A protein surface that mixes charged, polar and nonpolar groups poses a problem of compensation: a binder has to displace water from it and repay each group that it buries with a suitable partner. Here that surface belonged to the small FeS subunit of a bacterial nicotinate dehydrogenase, and the binder was a 78-residue minibinder, altered by one replacement at a time. All structures and outcomes came from computational prediction, and none was measured in an experiment.

The target sequence was: MDKVSIWINGVERKFIIGDAQGCVKPSETLVHTLRDRLDLTGTKIGCDHGACGNCTVILNGDPVASCMILTADCQGAEVTTIEGLEDQDTGELSILQQAFVDNSAFQCGFCTPGIVMSAKALLDKNPDPTREDIREALSGNYCRCISHYQVEAAIEDAIRRMKDLRAKGEA

The starting design, for which no binding mode could be modelled reliably, was: SRRERRARLAARGIASLRAFFARRGAEVEIFEVFFPTDDVATIQAEAGEEDYVGHADRDTDTVTVEVDGREYVLPLAN

Predicted starting complex, target first:
């Protein structure tokens, strides 16, 4: 049987790929493996065909629609879900998540995880993005539950907090 | 709790599979466990140079595993 090894939130997970019962089928998408097999249900399914961004995760540093990615194609990949943004030992929220909470950008839970993951991917590559950079990073995430102003404010607040933390570390 | 019931089912299924493969001269590495329901654990294992899938079922008190095209039904360990 073929196996794939995927690093999910820093933990190596292995899956037997096949059509037999108990295997991950070659057609199984990453979002379903995350939700149904690993109980990582923080990744949400909206449209299931890549249009809404609710299933956004970080794959090898890039934001992707996990509903459009086959688990069998992820050999050796590093995947981060919203569960992976919290401190694994304490359960503390990341700076980005806390900024979303503090700016009332954390609503019904369907669209917020994908938006947070898109923002995380942006900030990992560009710690000082312009407003236009933020808007472009979120262009694949459609949400009617949250004002785009609240989301942008939360991300700008997170940037400010991260800058303050780095300034203290340099001092 | 649900977590505790699942963990116990998995441990029982793993023990059954380890005993089964030990009698066949193979050590078992468990590399993933899934829970289709609270009463069923799907256990992915390597024994020798091959991979196997065991299905532990609380309701039947058994683990099933296919080896070389033959299905074996094992009692769940206590």
């Amino acid at each position: 049987m073929d196996k794939v090894s995927i690093w999910i939130n820093g933990v190596e997970r292995k899956f037997i790929i096949g059509d037999a019962q108990g295997c991950v089928k070659p057609s199984e998408t990453l979002v379903h493996t995350l939700r149904d097999r690993l109980d990582l249900t923080g990744t949400k399914i909206g449209c299931d065909h890549g249009a809404c961004g609710n299933c956004t995760v970080i794959l090898n540093g890039d934001p992707v629609a996990s509903c459009m990615i086959l688990t069998a194609d992820c050999q050796g990949a590093e995947v981060t879900t919203i569960e992976g943004l919290e401190d694994q030992d304490t359960g503390e929220l990341s700076i980005l998540q806390q900024a979303f909470v503090d700016n009332s950008a954390f609503q019904c839970g369907f669209c917020t995880p994908g938006i947070v993951m898109s923002a995380k991917a942006l900030l990992d590559k560009n710690p000082d993005p312009t407003r236009e950079d933020i808007r472009e990073a979120l262009s694949g995430n459609y949400c009617r539950c949250i004002s785009h102003y609240q989301v942008e404010a939360a991300i700008e607040d997170a940037i400010r907090r991260m800058k303050d933390l780095r300034a203290k570390g340099e001092a | 709790s649900r977590r505790e019931r699942r963990a116990r089912l998995a441990a029982r299924g793993i023990a059954s599979l380890r005993a089964f493969f030990a009698r066949r001269g193979a050590e078992v590495e468990i590399f993933e466990v899934f829970f289709p329901t609270d009463d069923v654990a799907t256990i992915q294992a390597e024994a020798g140079e091959e991979d196997y899938v065991g299905h532990a079922d609380r309701d039947t008190d058994t683990v099933t595993v296919e080896v070389d095209g033959r299905e074996y039904v094992l009692p769940l360990a206590n």

The predicted affinity class for Asp51Asn, in the binder's third strand, was essentially unaltered. Neither the starting design nor the mutant could be placed on the target with confidence, so there were no contacts to compare. Removing the negative charge while keeping a small polar side chain was apparently not enough to define an interface, and the starting design was retained.

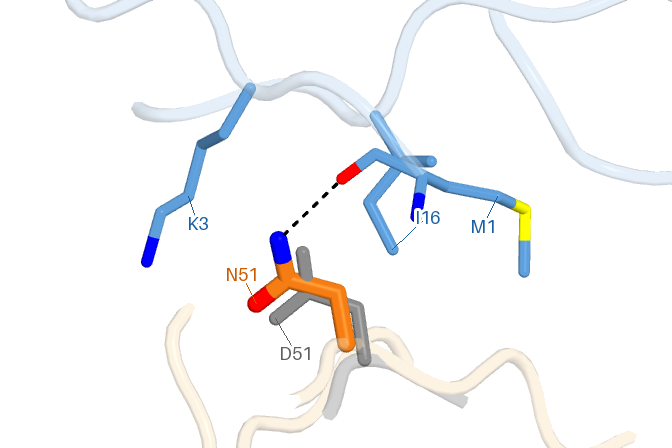
Asp51Asn is shown with the old side chain in gray, the new one in orange, and target residues Met1, Lys3 and Ile16 in blue. Dashes in these pictures mark polar contacts in a single prediction; the text follows the consensus of the predictions, so the two can differ.

The Gln44Glu mutant was predicted to bind the target worse than the starting design. This replacement in the second strand exchanged an amide for a carboxylate of similar size, adding a charge and removing a hydrogen-bond donor. The binding mode was uncertain both before and after, so no contact explained the decline. The replacement was dropped.

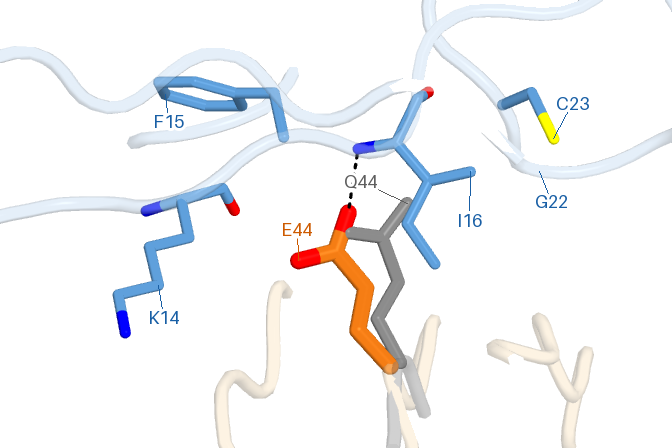
Gln44Glu is shown with target residues Lys14, Phe15, Ile16, Gly22 and Cys23.

In the Asp51Leu mutant, the binder's modelled hold on the target was stronger. A well-defined complex appeared, in which binder Leu51 lay against target Met1, Asp2, Lys3 and Ile16. Although this patch includes charged residues, methionine, isoleucine and the aliphatic stem of lysine all offer nonpolar surface. Since asparagine had made little difference, the gain probably came from covering that surface and not simply from removing the charge. This mutant became the best design so far.

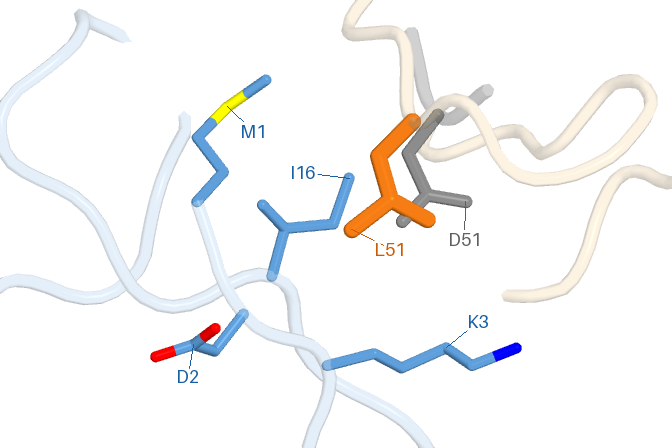
Asp51Leu is shown with target residues Met1, Asp2, Lys3 and Ile16.

The binder with Val53Gln was a far weaker predicted hit than the best design so far. Binder Val53, in the third strand, had rested against Gly22 in a target loop, whereas the mutant had no dependable placement. Glycine lets a neighbour approach the backbone closely, which may have suited compact valine better than long, polar glutamine. Valine also favors strand conformations, and it was kept.

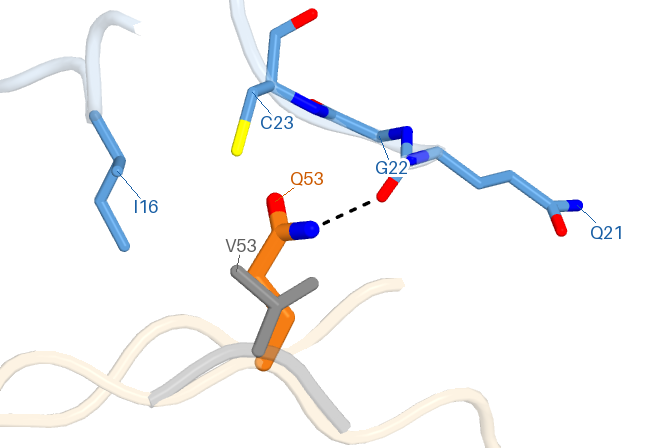
Val53Gln is shown with target residues Ile16, Gln21, Gly22 and Cys23.

Following Phe34Asn, the complex with the target was predicted to be less stable. Phe34, in the binder's first strand, had contacted target Phe15 and Arg37, and without it the arrangement of the two chains became uncertain. An aromatic ring can lie against both another ring and an arginine side chain, and a small amide probably could not replace that surface. The binder kept Phe34.

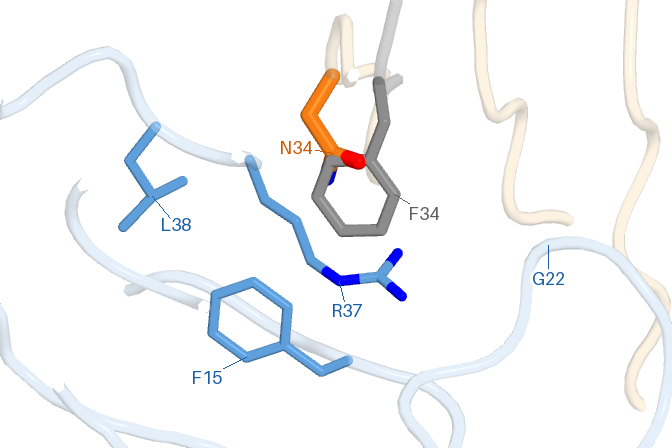
Phe34Asn is shown with target residues Phe15, Gly22, Arg37 and Leu38.

The computed affinity class for Phe31Glu was severely compromised. Binder Phe31, also in the first strand, had nestled against target Lys3, Lys14 and Ile16, and the mutant gave no reliable complex. The nearby lysines might have seemed to invite an acid, but the result suggested that this position needed to cover their hydrocarbon stems and the adjacent isoleucine. The replacement was not carried forward.

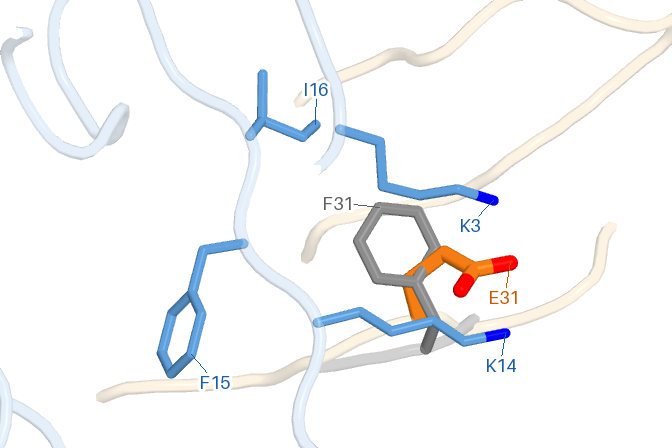
Phe31Glu is shown with the mutant laid onto the earlier design's pose, beside target residues Lys3, Lys14, Phe15 and Ile16.

The Leu51Trp mutant was expected to bind the target far worse than the best design so far. The contacts of binder Leu51 with target Met1, Asp2, Lys3 and Ile16 gave way to an unresolved binding mode. Nonpolar character alone therefore seemed insufficient here, perhaps because the rigid indole was too large for the space that leucine filled. Leucine was retained.

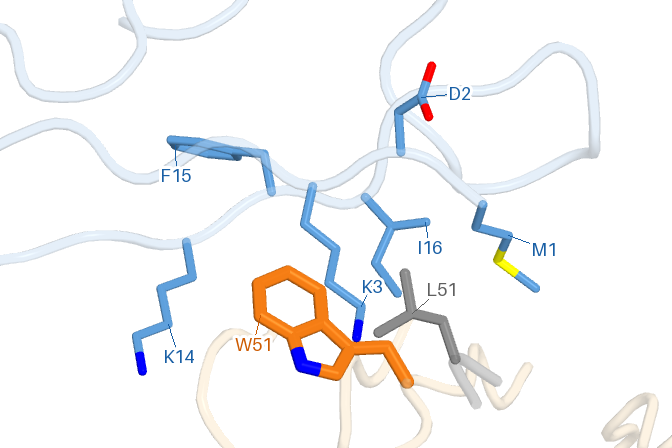
Leu51Trp is shown with target residues Met1, Asp2, Lys3, Lys14, Phe15 and Ile16.

In the Glu32Leu mutant, the binder's predicted hold on the target was much weaker. Glu32, in the binder's first strand, had formed a salt bridge with target Arg13, and the mutant could not be positioned with any certainty. Leucine cannot pair with a guanidinium group, so loss of the ion pair was a plausible cause. The glutamate stayed.

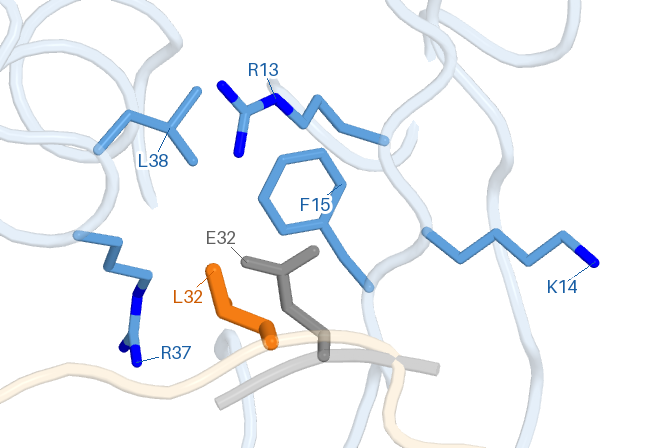
Glu32Leu is shown with target residues Arg13, Lys14, Phe15, Arg37 and Leu38.

The binder with Leu51Ile was computed to be a much weaker hit than the best design so far. Whereas leucine had fitted against the target's N-terminal residues and Ile16, its isomer yielded no trustworthy complex. The two side chains have almost the same volume and hydrophobicity, so the difference pointed to shape: isoleucine branches closer to the backbone and may have met the patch poorly. The replacement was discarded.

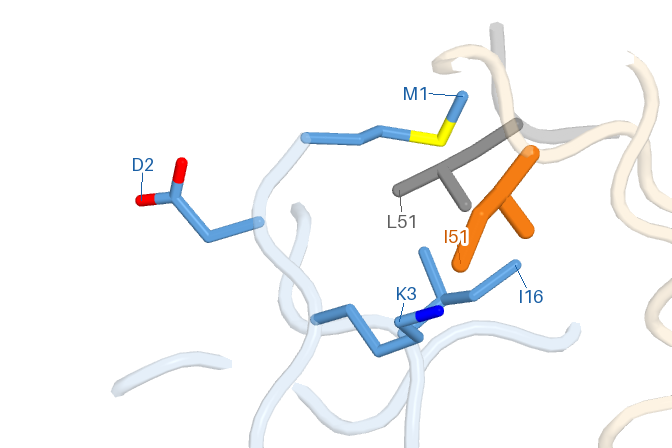
Leu51Ile is shown with the mutant superimposed on the earlier design's pose, beside target residues Met1, Asp2, Lys3 and Ile16.

Following Ala45Arg, the modelled complex was far less stable. Ala45, in the binder's second strand, had only grazed target Ile16, and the mutant lacked a defined binding mode. So marginal a contact did not explain so large a loss. A positive charge in the vicinity of target Lys3 may have been unfavorable, although this remained conjecture, and the arginine was not adopted.

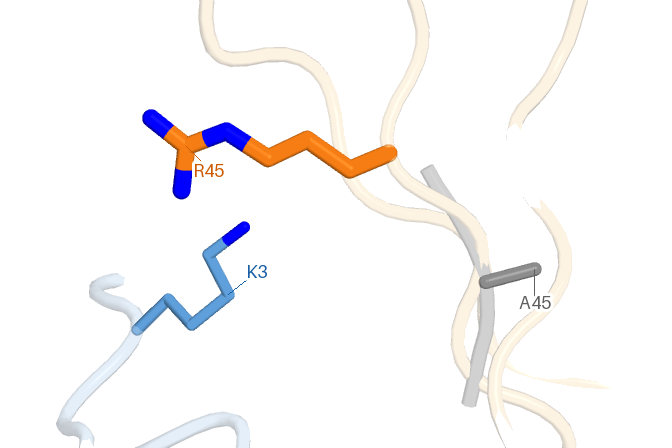
Ala45Arg is shown with the mutant laid onto the earlier design's pose, together with target residue Lys3.

The predicted affinity class for Glu46Trp was sharply compromised. Binder Glu46, in the second strand, had made a salt bridge with target Lys3, and no credible placement was found after the replacement. The acid had complemented the charged tip of a lysine that binder Phe31 and Leu51 also contacted. Tryptophan removed that charge and added bulk, either of which could have been responsible. The glutamate was kept.

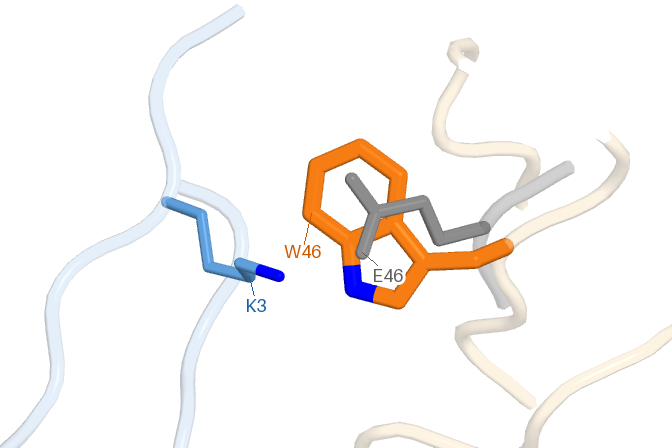
Glu46Trp is shown with the mutant superimposed on the earlier design's pose, together with target residue Lys3.

The Gln44Asn mutant was predicted to bind the target better. Binder Gln44 had lain against target Phe15 and Ile16 and formed hydrogen bonds to the backbone of target Ile16 and Gly22, whereas the shorter asparagine kept only the packing with Ile16. Elsewhere, binder Glu32 gained close contact with target Arg13, and binder Phe34 with target Leu38. The local losses did not explain the improvement, which may have reflected a small resettling of the first strand. The Gln44Asn/Asp51Leu design became the best design so far.

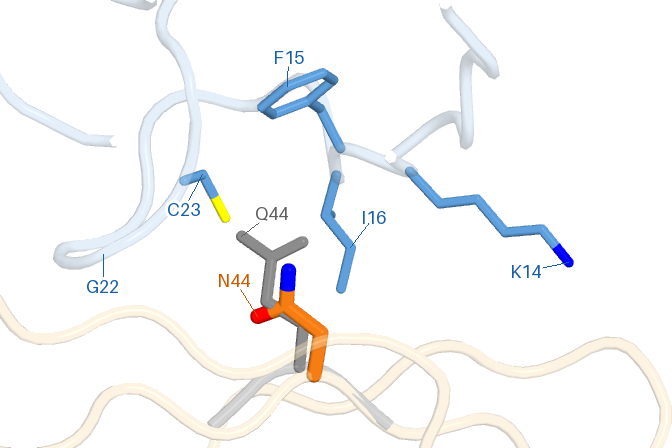
Gln44Asn is shown with target residues Lys14, Phe15, Ile16, Gly22 and Cys23.

In the Leu51Gln mutant, the binder's computed hold on the target was far weaker. Leucine had again covered target Met1, Asp2, Lys3 and Ile16, while glutamine left the complex ill defined. Taken with aspartate, asparagine, tryptophan and isoleucine at this position, the result suggested that the patch required both nonpolar character and a particular shape. The binder retained Leu51.

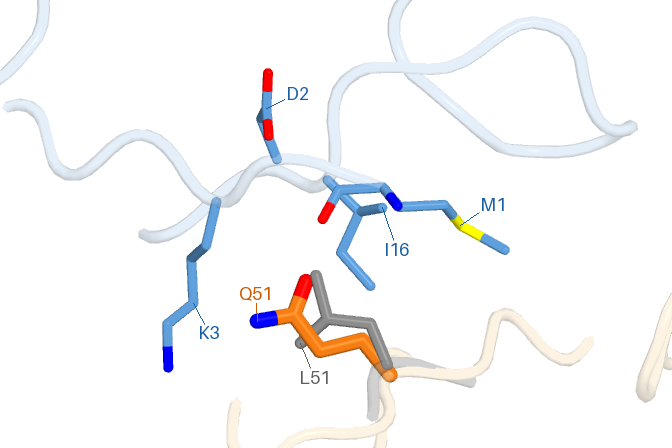
Leu51Gln is shown with target residues Met1, Asp2, Lys3 and Ile16.

The binder with Ala45Phe was a stronger predicted hit than the best design so far. In this background binder Ala45 had made no consistent contact with the target, and phenylalanine merely brushed target Ile16. The larger changes lay elsewhere: binder Glu29 gained a salt bridge with target Lys14, and binder Glu32 gained a main-chain hydrogen bond with the backbone of that lysine, along with contact with target Phe15. In exchange, binder Phe34 lost touch with target Leu38, binder Leu51 with target Ile16, and binder His55 lost its hydrogen bond to the backbone of target Gln21.

The benefit was therefore probably indirect, with the ring perhaps steadying the binder's sheet so that its first strand paired better with the target's. It also suggested that size alone had not been the difficulty with arginine. Phe45 was carried forward in the binder alongside Asn44 and Leu51.

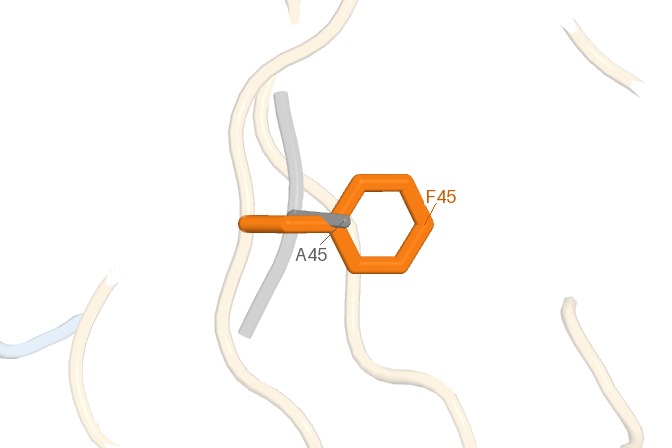
Ala45Phe is shown with no target residue close enough to be drawn.

Following Asn44Gln, the complex with the target was predicted to be more stable. With Phe45 present, binder Asn44 had already touched target Ile16 and hydrogen-bonded to the backbone of target Ile16 and Gly22, and the restored glutamine did the same. The visible difference was that binder Leu51 regained its contact with target Ile16. The longer amide may have allowed both sets of contacts at once in this background, and the reversal of the earlier result indicated that the preferred length depended on the neighbouring residue. This mutant became the best design so far.

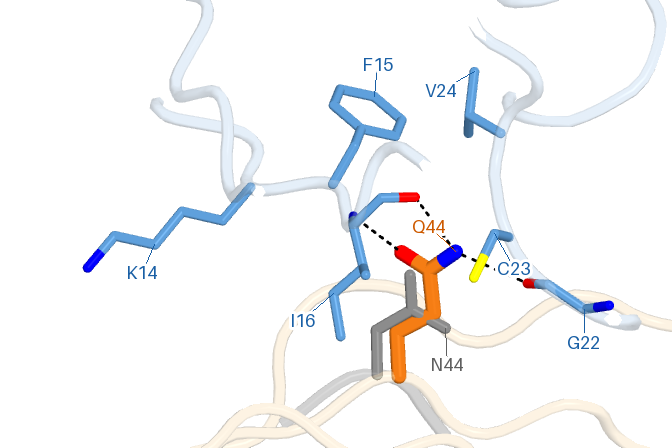
Asn44Gln is shown with target residues Lys14, Phe15, Ile16, Gly22, Cys23 and Val24.

The predicted affinity class for Ala11Lys was about the same as that of the best design so far. This position lay in the binder's first helix, and neither alanine nor lysine made a persistent contact with the target. A long, charged side chain was presumably tolerated because it sat outside the interface. The replacement was not kept.

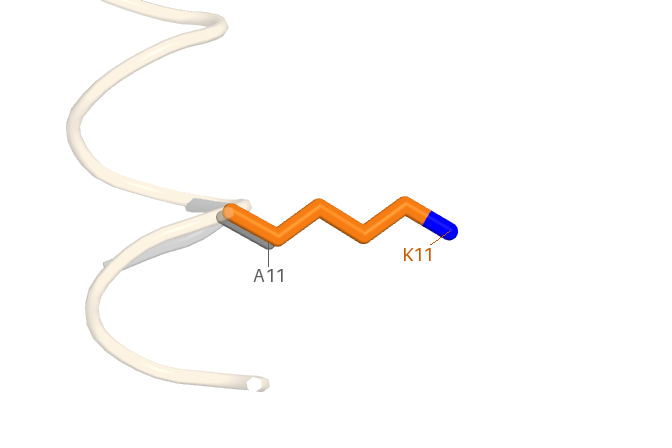
Ala11Lys is shown with no target residue near enough to be drawn.

The best design overall was Ala45Phe/Asp51Leu, which had a confidently modelled interface and was predicted to bind far better than the starting design. Its sequence was: SRRERRARLAARGIASLRAFFARRGAEVEIFEVFFPTDDVATIQFEAGEELYVGHADRDTDTVTVEVDGREYVLPLAN

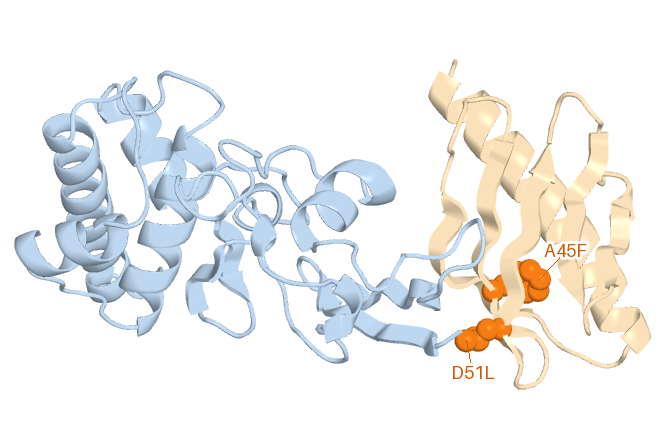
The whole final complex is shown with the target in pale blue, the binder in pale orange, and the side chains changed by Ala45Phe/Asp51Leu as orange spheres.

Overall, the predictions favored a binder that used its strands to cover the target's nonpolar surface and pair with the surrounding positive charges. Binder Leu51 met the target's N-terminus and Ile16, binder Phe31 covered target Lys3, Lys14 and Ile16, and binder Phe34 lay against target Phe15, Val24 and Arg37. Acids were favored at binder positions 32 and 46, opposite target Arg13 and Lys3, as was compact Val53 opposite target Gly22. Binder position 44 did best with a neutral amide, which could reach the target backbone, and glutamine was preferred once phenylalanine occupied position 45. Binder Glu29, Thr42 and His55 contacted target Lys14, Gly22 and Gln21, respectively, but their importance was not tested.

The predictions disfavored the polar or charged replacements tried at binder positions 31, 34 and 53, nonpolar replacements of the acids at 32 and 46, glutamate at 44 and arginine at 45. At binder position 51 they favored leucine specifically, over polar side chains, a bulky aromatic ring and even its own isomer.